# Side-chain chemistry of a minibinder against a phage gp6-like head-tail connector protein

The site on this phage gp6-like head-tail connector protein posed a mixed chemical problem. Its largely helical surface set leucines, a methionine and a tryptophan among polar and charged groups, so a binder had to cover hydrocarbon without leaving those groups buried and unpaired.

Target sequence: MSDLLNKVKANLILEHNEDDELLERLILAALSYAESYQHLSSKYYSEHEMPPTTEQAVIMLASNFYESRDGSTGGFFADNVNASKQVWETVNLLLRLDRRWQV

Starting 70-residue minibinder: SEEERLERAFAKKAREWGYLTGKRNPSAADRRRARELYRELEKLAAQLGISQQTMRLYLRTLRRLYRAAQ

Structure prediction before any mutation:
């Protein structure tokens, strides 16, 4: 978790610690999305190594959530999906590399 | 389903493309295969509704990650 936090902060070029708690929550949301998209169990990546492509997707998604929260909307997740369409599409493609068959 | 088949094919070819183009010293054969893969990826992207802009960002990201792994 803290390793991902540092990677997300590096991706955002964020040099303060004021939003660390928020970023941790955003990273958890991004991990939950990744696990669901890949048809893995809840908290799968708390116990298993994340492929580099999945890790990059999580970093990108969490970063996108963080930057989106400062928009004029005041929301953090849903309100910025349209502005982030390319990021979401790329995240899904990266996650798809390790997606499992379940249904 | 047909969509899942196309998605798997796209992912497999993208992974190979990223590996070949991320090599420090790709051979002439590697470069030929990468060009063939790119053409196939464009066709699959069209069938899957993936824009060229998204496909290019995705592929550049893969190449970068595979290059870093070497």
């Amino acid at each position: 978790m803290s390793d991902l936090l540092n990677k997300v902060k590096a991706n955002l070029i964020l040099e303060h610690n004021e939003d660390d708690e928020l970023l941790e929550r955003l990273i958890l949301a991004a991990l939950s999305y990744a696990e669901s998209y890949q048809h893995l169990s809840s908290k799968y990546y708390s116990e298993h190594e994340m492929p580099p492509t999945t890790e990059q997707a999580v970093i990108m998604l969490a970063s996108n959530f963080y930057e989106s929260r400062d928009g004029s909307t005041g929301g953090f997740f849903a309100d910025n999906v349209n502005a982030s369409k390319q990021v979401w599409e790329t995240v899904n493609l990266l996650l798809r590399l390790d997606r499992r068959w379940q249904v | 389903s047909e969509e899942e088949r196309l998605e798997r094919a796209f992912a497999k070819k993208a992974r190979e493309w990223g590996y070949l183009t991320g090599k420090r010293n790709p051979s002439a054969a590697d470069r030929r295969r990468a060009r063939e893969l790119y053409r196939e990826l464009e066709k699959l992207a069209a069938q899957l509704g993936i824009s060229q802009q998204t496909m290019r960002l995705y592929l550049r990201t893969l190449r970068r990650l595979y290059r870093a792994a070497q």

All structures and outcomes here were computed, and none came from measurement. Each design was made from, and compared with, the best so far, called the reference. Substitutions always refer to the binder and were carried forward only where stated.

## 1. p.Arg8His and p.Gln53Met

Binder Arg8, in helix 1, lay against target Trp101, while binder Gln53, in helix 3, touched and hydrogen-bonded to target Gln86. Predicted affinity decreased. Both replacements still touched their partners, but the hydrogen bond disappeared, as did the contact between binder Glu4 and target Trp101. Methionine lacks glutamine's amide, which may explain part of the loss.

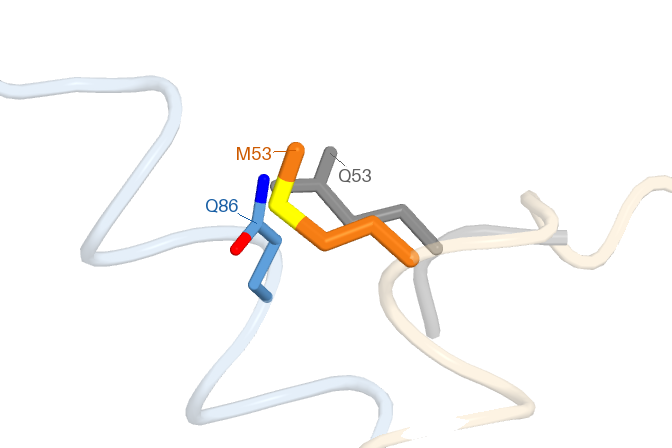
Close-up of p.Gln53Met, with the old side chain in gray, the new one in orange and target Gln86 in blue. Throughout, dashed lines are the polar contacts of just the one model drawn; the text counts only contacts that most of the models share.

## 2. p.Arg15Glu and p.Thr54Ile

In helix 1, binder Arg15 rested on target Leu97 and hydrogen-bonded to its backbone. In helix 3, binder Thr54 hydrogen-bonded to target Glu89. The substitutions sharply decreased predicted affinity, and no reliable binding geometry emerged. Both removed side-chain hydrogen-bond donors, so either could have been responsible.

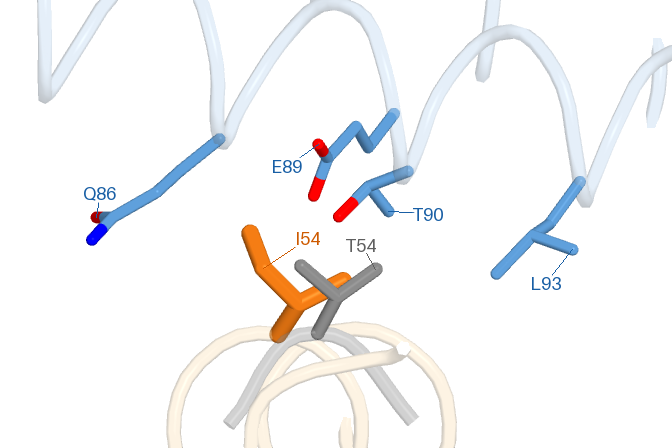
Substitution p.Thr54Ile beside target Gln86, Glu89, Thr90 and Leu93.

## 3. p.Ala28Ser and p.Leu57Ser

Binder Ala28, in helix 2, had no lasting target contact, whereas binder Leu57, in helix 3, sat against target Gln86 and Thr90. Predicted affinity increased, and this design became the reference.

Binder Ser28 stayed off the interface and Ser57 only grazed target Gln86. Binder Tyr58 gained a hydrogen bond to the backbone of target Leu93, although binder Thr54 and Thr61 lost packing. A small polar residue at 57 may have suited its polar neighbours and let the helix resettle, but neither substitution was tested alone.

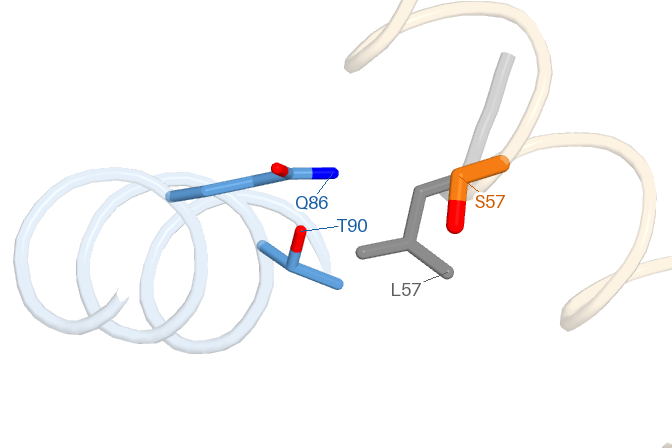
Substitution p.Leu57Ser with target Gln86 and Thr90.

## 4. p.Arg8Leu and p.Arg15Asn

These binder arginines contacted target Trp101 and Leu97, respectively. A large decrease in predicted affinity followed their replacement, and the binder could not be placed with confidence. Asparagine may have been too short to reach the target backbone, though the leucine could also have contributed.

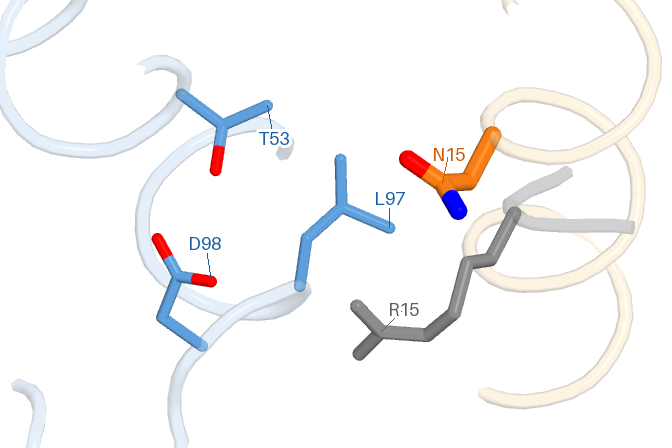
Substitution p.Arg15Asn near target Thr53, Leu97 and Asp98.

## 5. p.Thr61Ile

Binder Thr61, in helix 3, only brushed target Gln56 and Leu94. With isoleucine there, predicted affinity increased, and the substitution was carried forward. The new side chain packed against target Met60 and Leu94. Isoleucine keeps threonine's branching but exchanges the hydroxyl for an ethyl group, which probably filled this hydrophobic patch better.

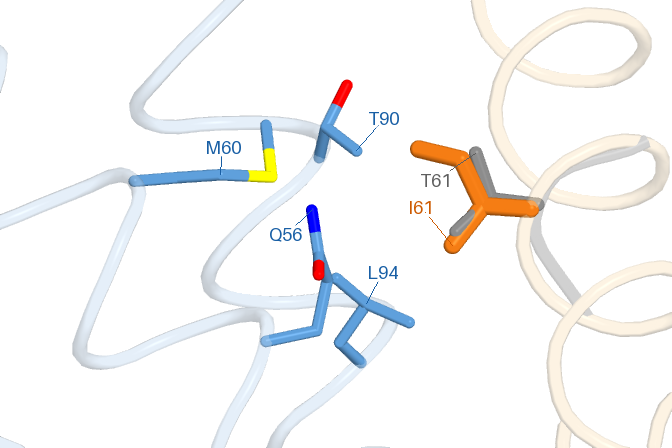
Substitution p.Thr61Ile among target Gln56, Met60, Thr90 and Leu94.

## 6. p.Glu4Asp and p.Gln53Phe

Binder Glu4, in helix 1, made only glancing contact with target Trp101, as binder Gln53 did with target Gln86. Predicted affinity was essentially unchanged, so the reference stood. The aspartate remained marginal, while the phenylalanine lay against target Gln86. Covering that polar side chain with a ring apparently offered little.

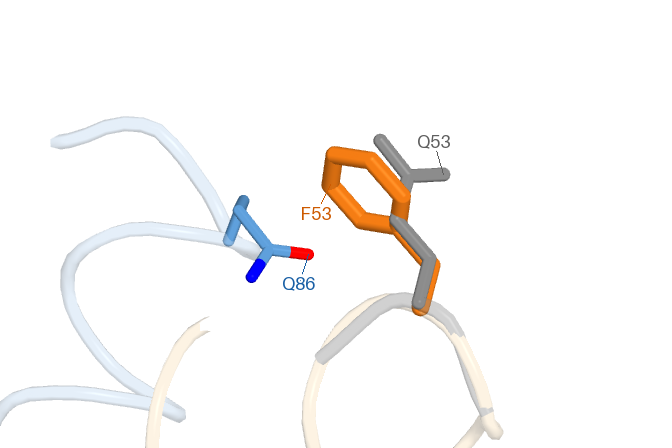
Substitution p.Gln53Phe next to target Gln86.

## 7. p.Glu7Lys and p.Ile61Leu

Binder Glu7, in helix 1, lay along target Arg96 and formed a salt bridge with it, while binder Ile61 contacted target Met60 and Leu94. Predicted affinity decreased steeply, leaving no dependable pose. Lysine likely turned attraction to the arginine into repulsion, and leucine's different branching may also have fitted poorly.

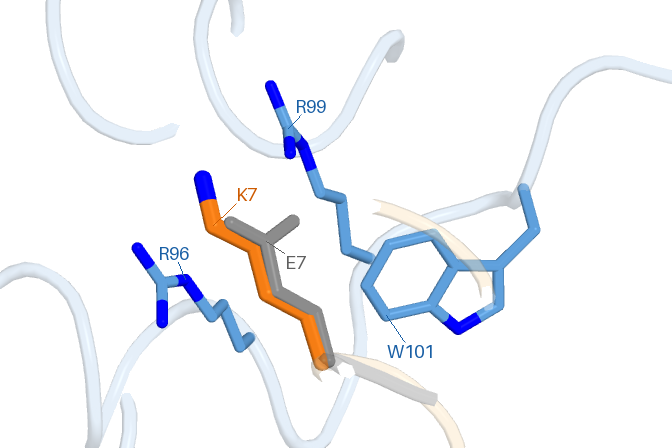
Substitution p.Glu7Lys, laid onto the reference pose, with target Arg96, Arg99 and Trp101.

## 8. p.Ile61Val

Binder Ile61 spanned target Met60 and Leu94. Shortening it by one carbon decreased predicted affinity. Valine kept the contact with target Leu94 but no longer reached Met60, suggesting that length mattered here as well as hydrophobicity.

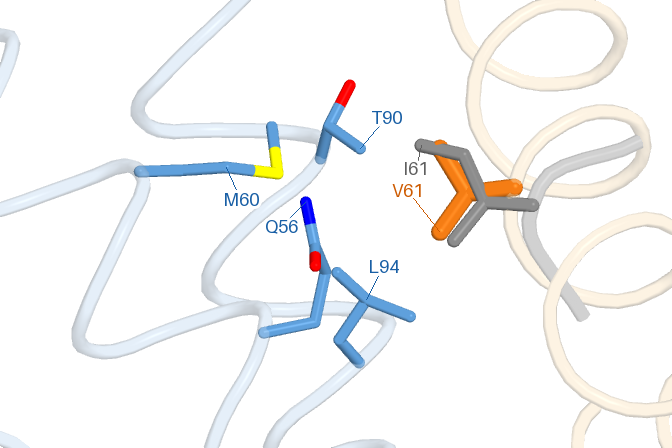
Substitution p.Ile61Val with target Gln56, Met60, Thr90 and Leu94.

## 9. p.Arg64Glu and p.Leu65Lys

In helix 3, binder Arg64 skimmed target Gln56, and binder Leu65 nestled against target Thr53 and Gln56. The outcome was a large decrease in predicted affinity.

The glutamate found no stable partner, and the lysine met target Pro52. Distant contacts shifted too: binder Glu3 gained a salt bridge to target Arg96, but binder Arg15 lost its hold on target Leu97. Replacing leucine with a charged residue may have disturbed how the binder sat.

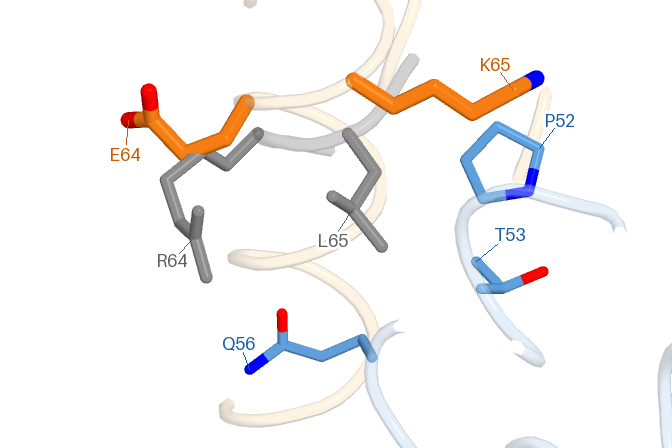
Substitutions p.Arg64Glu and p.Leu65Lys beside target Pro52, Thr53 and Gln56.

## 10. p.Arg64Leu and p.Leu65Ser

The same binder pair, Arg64 near target Gln56 and Leu65 against target Thr53 and Gln56, received uncharged replacements. Predicted affinity decreased greatly. The new leucine made no persistent contact, and the serine scarcely reached target Thr53. Lost nonpolar bulk at 65 was a plausible cause, although this design and the previous one both also removed binder Arg64.

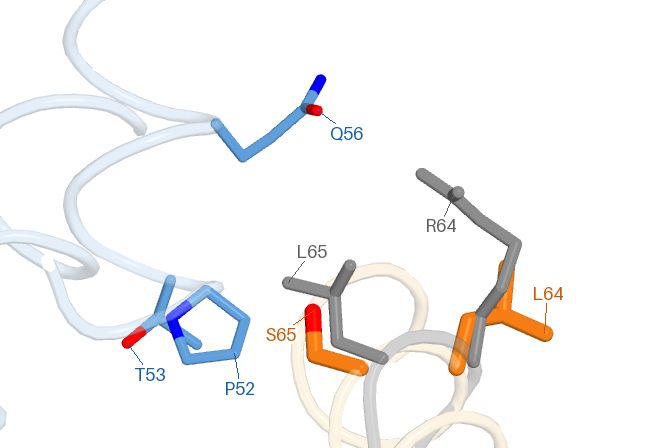
Substitutions p.Arg64Leu and p.Leu65Ser beside target Pro52, Thr53 and Gln56.

## 11. p.Phe10Val and p.Thr54Lys

Binder Phe10, in helix 1, covered target Leu93, and binder Thr54 hydrogen-bonded to target Glu89. This pair of substitutions brought a steep decrease in predicted affinity, with no trustworthy pose. Valine may have left the leucine uncovered, and lysine may have been too long for the space despite complementing the glutamate's charge.

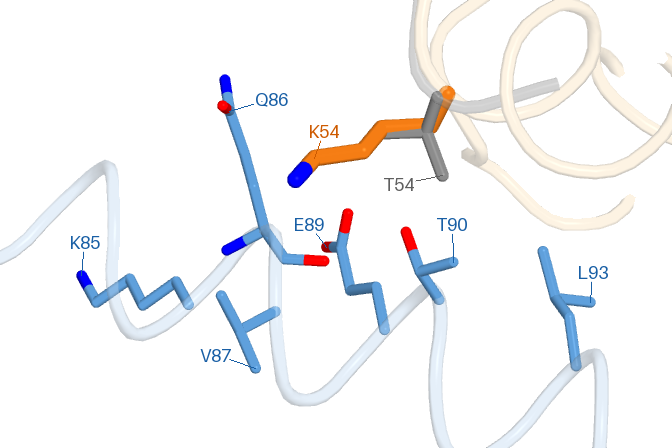
Substitution p.Thr54Lys, laid onto the reference pose, near target Gln86, Glu89, Thr90 and Leu93.

## 12. p.Arg8Gln

Binder Arg8 leaned on target Trp101. Glutamine left predicted affinity about the same and was not adopted. It contacted the same tryptophan, so a positive charge seemed unnecessary at this position.

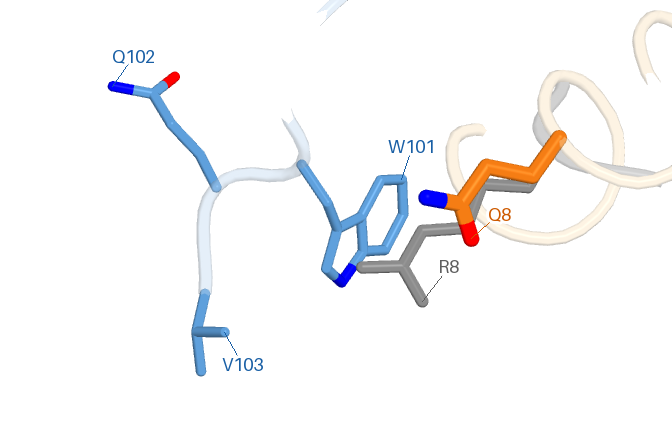
Substitution p.Arg8Gln with target Trp101, Gln102 and Val103.

## 13. p.Glu7Phe and p.Phe10Tyr

Binder Glu7 formed a salt bridge with target Arg96, and binder Phe10 contacted target Leu93. Changing both decreased predicted affinity.

The new phenylalanine touched target Arg96 but could not pair with its charge, a role that binder Glu3 and Glu4 took over. The tyrosine had no consistent target contact, perhaps because its hydroxyl suited the leucine surface poorly. The replacement salt bridges apparently did not offset the losses.

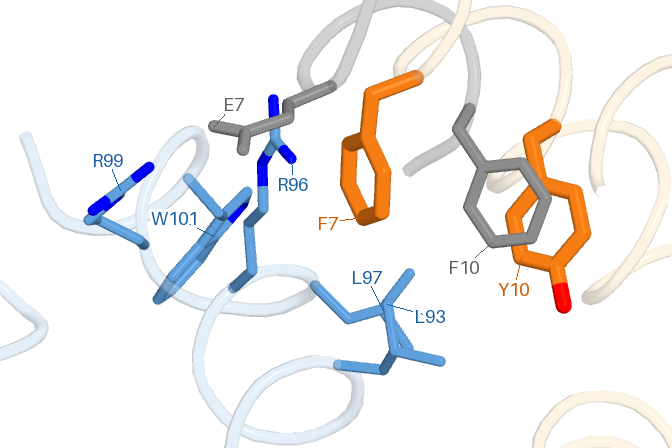
Substitutions p.Glu7Phe and p.Phe10Tyr with target Leu93, Arg96, Leu97, Arg99 and Trp101.

## 14. p.Arg8Ala and p.Arg15Phe

Binder Arg8 touched target Trp101, while binder Arg15 contacted target Leu97, hydrogen-bonded to its backbone and formed a salt bridge with target Asp98. Predicted affinity decreased sharply, and the binder's placement became uncertain. Phenylalanine could supply neither polar interaction, a likely cost that could not be separated from the truncation at position 8.

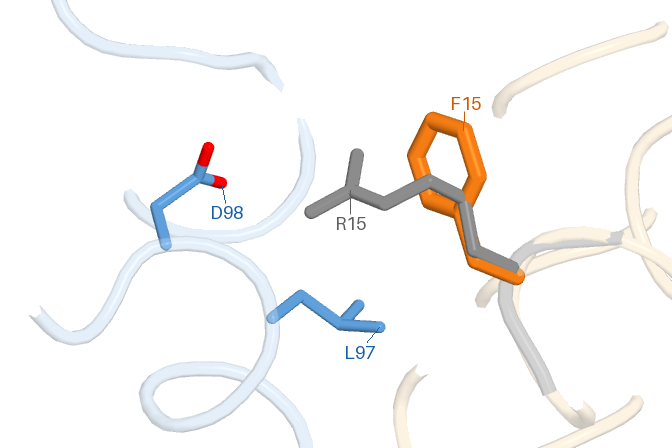
Substitution p.Arg15Phe, laid onto the reference pose, beside target Leu97 and Asp98.

## 15. p.Ala11Lys and p.Gln47Ala

Binder Ala11, in helix 1, lightly touched target Arg96 and Leu97, and binder Gln47, in helix 2, had no regular target partner. Together the substitutions increased predicted affinity, and both entered the reference.

Binder Lys11 lay against target Leu97, hydrogen-bonded to its backbone and formed a salt bridge with target Asp98. Binder Glu3 paired with target Arg96, binder Glu7 reached target Leu97, and binder Phe10 moved there from target Leu93. Meanwhile, binder Arg15 lost its backbone hydrogen bond and binder Arg8 left target Trp101. The long, positive lysine seemed to have inherited the role of Arg15. It was the likelier source of the gain, since binder Ala47 stayed off the interface, but was not tested alone.

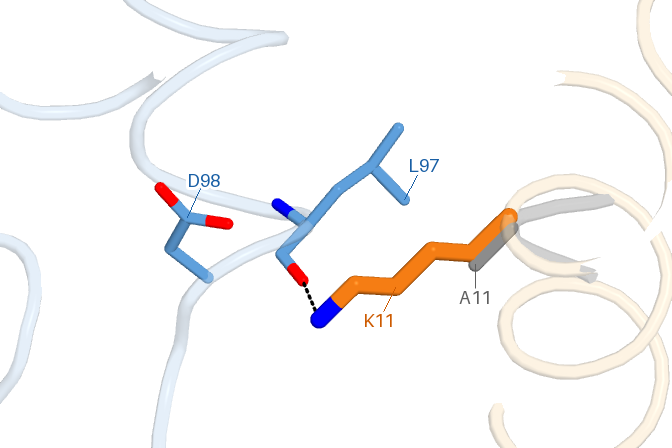
Substitution p.Ala11Lys with target Leu97 and Asp98, the old binder laid onto the new pose.

## 16. p.Arg8His and p.Tyr58Phe

Binder Arg8 now lacked a lasting contact, while binder Tyr58, in helix 3, lay across target Leu93, Leu94 and Leu97. Predicted affinity showed a large decrease. The histidine stayed disengaged and the phenylalanine kept the leucine contacts, so local contacts did not explain the result. Helix 1 contacts did rearrange, and among several gains and losses, binder Glu3 lost its salt bridge to target Arg96.

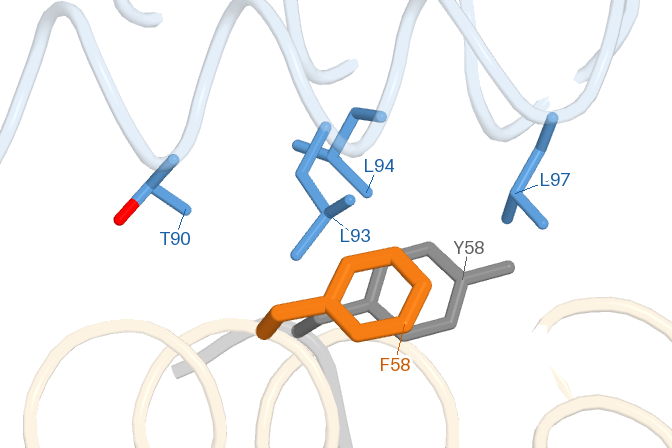
Substitution p.Tyr58Phe among target Thr90, Leu93, Leu94 and Leu97.

## 17. p.Ile50Trp and p.Ile61Ala

Binder Ile50, in a loop, touched target Leu93, and binder Ile61 contacted target Gln56, Met60 and Leu94. Replacing both greatly decreased predicted affinity, and no convincing complex emerged. Alanine probably left a gap, extending the trend seen with valine, while tryptophan may have crowded the loop.

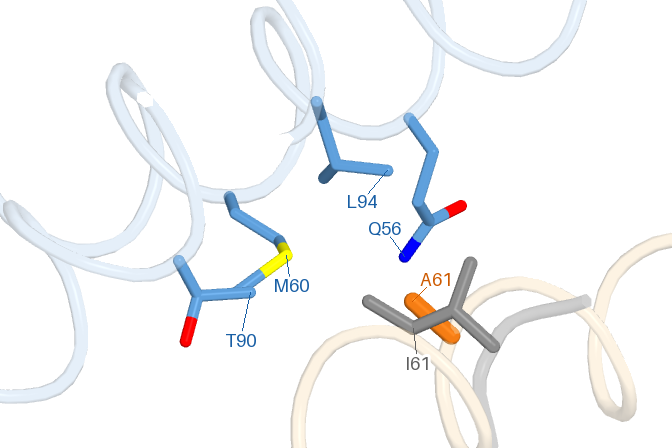
Substitution p.Ile61Ala with target Gln56, Met60, Thr90 and Leu94.

## 18. p.Ile50Asp and p.Tyr58Trp

Binder Ile50 and Tyr58 both met target Leu93, and the tyrosine also covered target Leu94 and Leu97. Predicted affinity decreased heavily, with the bound arrangement unresolved. A charge beside the leucines, an oversized ring, or both could have been responsible.

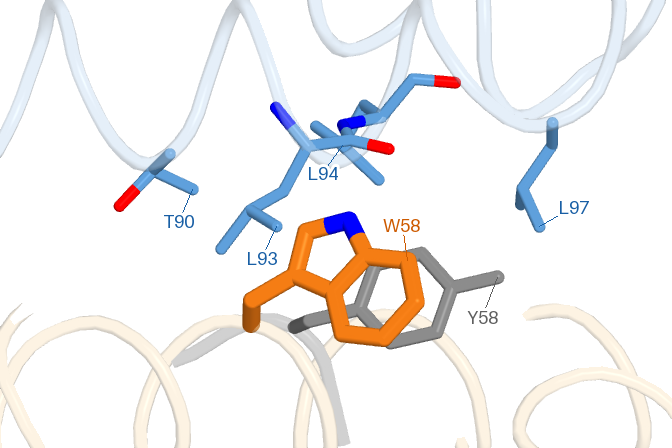
Substitution p.Tyr58Trp with target Thr90, Leu93, Leu94 and Leu97.

## What the predictions favored

Design 15 was the overall best, carrying p.Ala11Lys, p.Ala28Ser, p.Gln47Ala, p.Leu57Ser and p.Thr61Ile. Its predicted affinity was far above that of the start, and its interface was modelled with confidence.

Final sequence: SEEERLERAFKKKAREWGYLTGKRNPSSADRRRARELYRELEKLAAALGISQQTMRSYLRILRRLYRAAQ

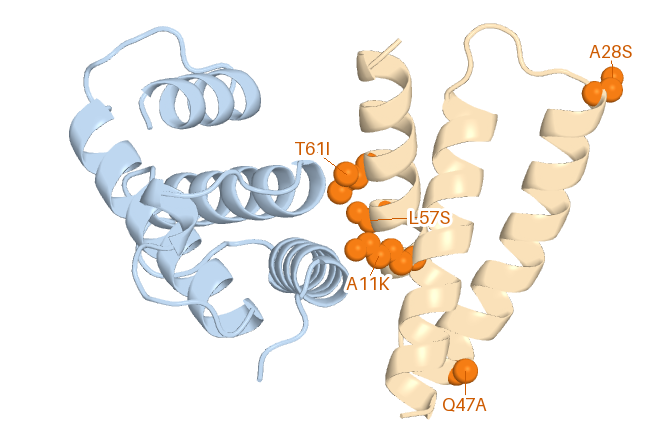
The final complex, with the target pale blue, the binder pale orange and side chains that differ from the start as orange spheres.

The predictions favored a closely fitted hydrophobic centre, with binder Phe10, Ile50, Tyr58 and Ile61 covering target Met60, Leu93, Leu94 and Leu97, and binder Leu65 against target Pro52 and Thr53. The evidence was clearest at position 61, where isoleucine outperformed both threonine and valine in single substitutions.

Around that centre, they favored complementary polar groups: acidic residues at binder positions 3 and 7 facing target Arg96, a long positive donor at 11 for target Asp98 and the Leu97 backbone, and hydrogen-bonding side chains at 53 and 54 for target Gln86 and Glu89. Serine was accommodated at 57, and position 8 tolerated glutamine.

They disfavored designs that removed binder Glu7 or Arg15, put charges at 50, 54 or 65, shrank 61 or 65, or altered the rings at 10 and 58. Most of these cautions came from paired substitutions, so each position's share remained an inference.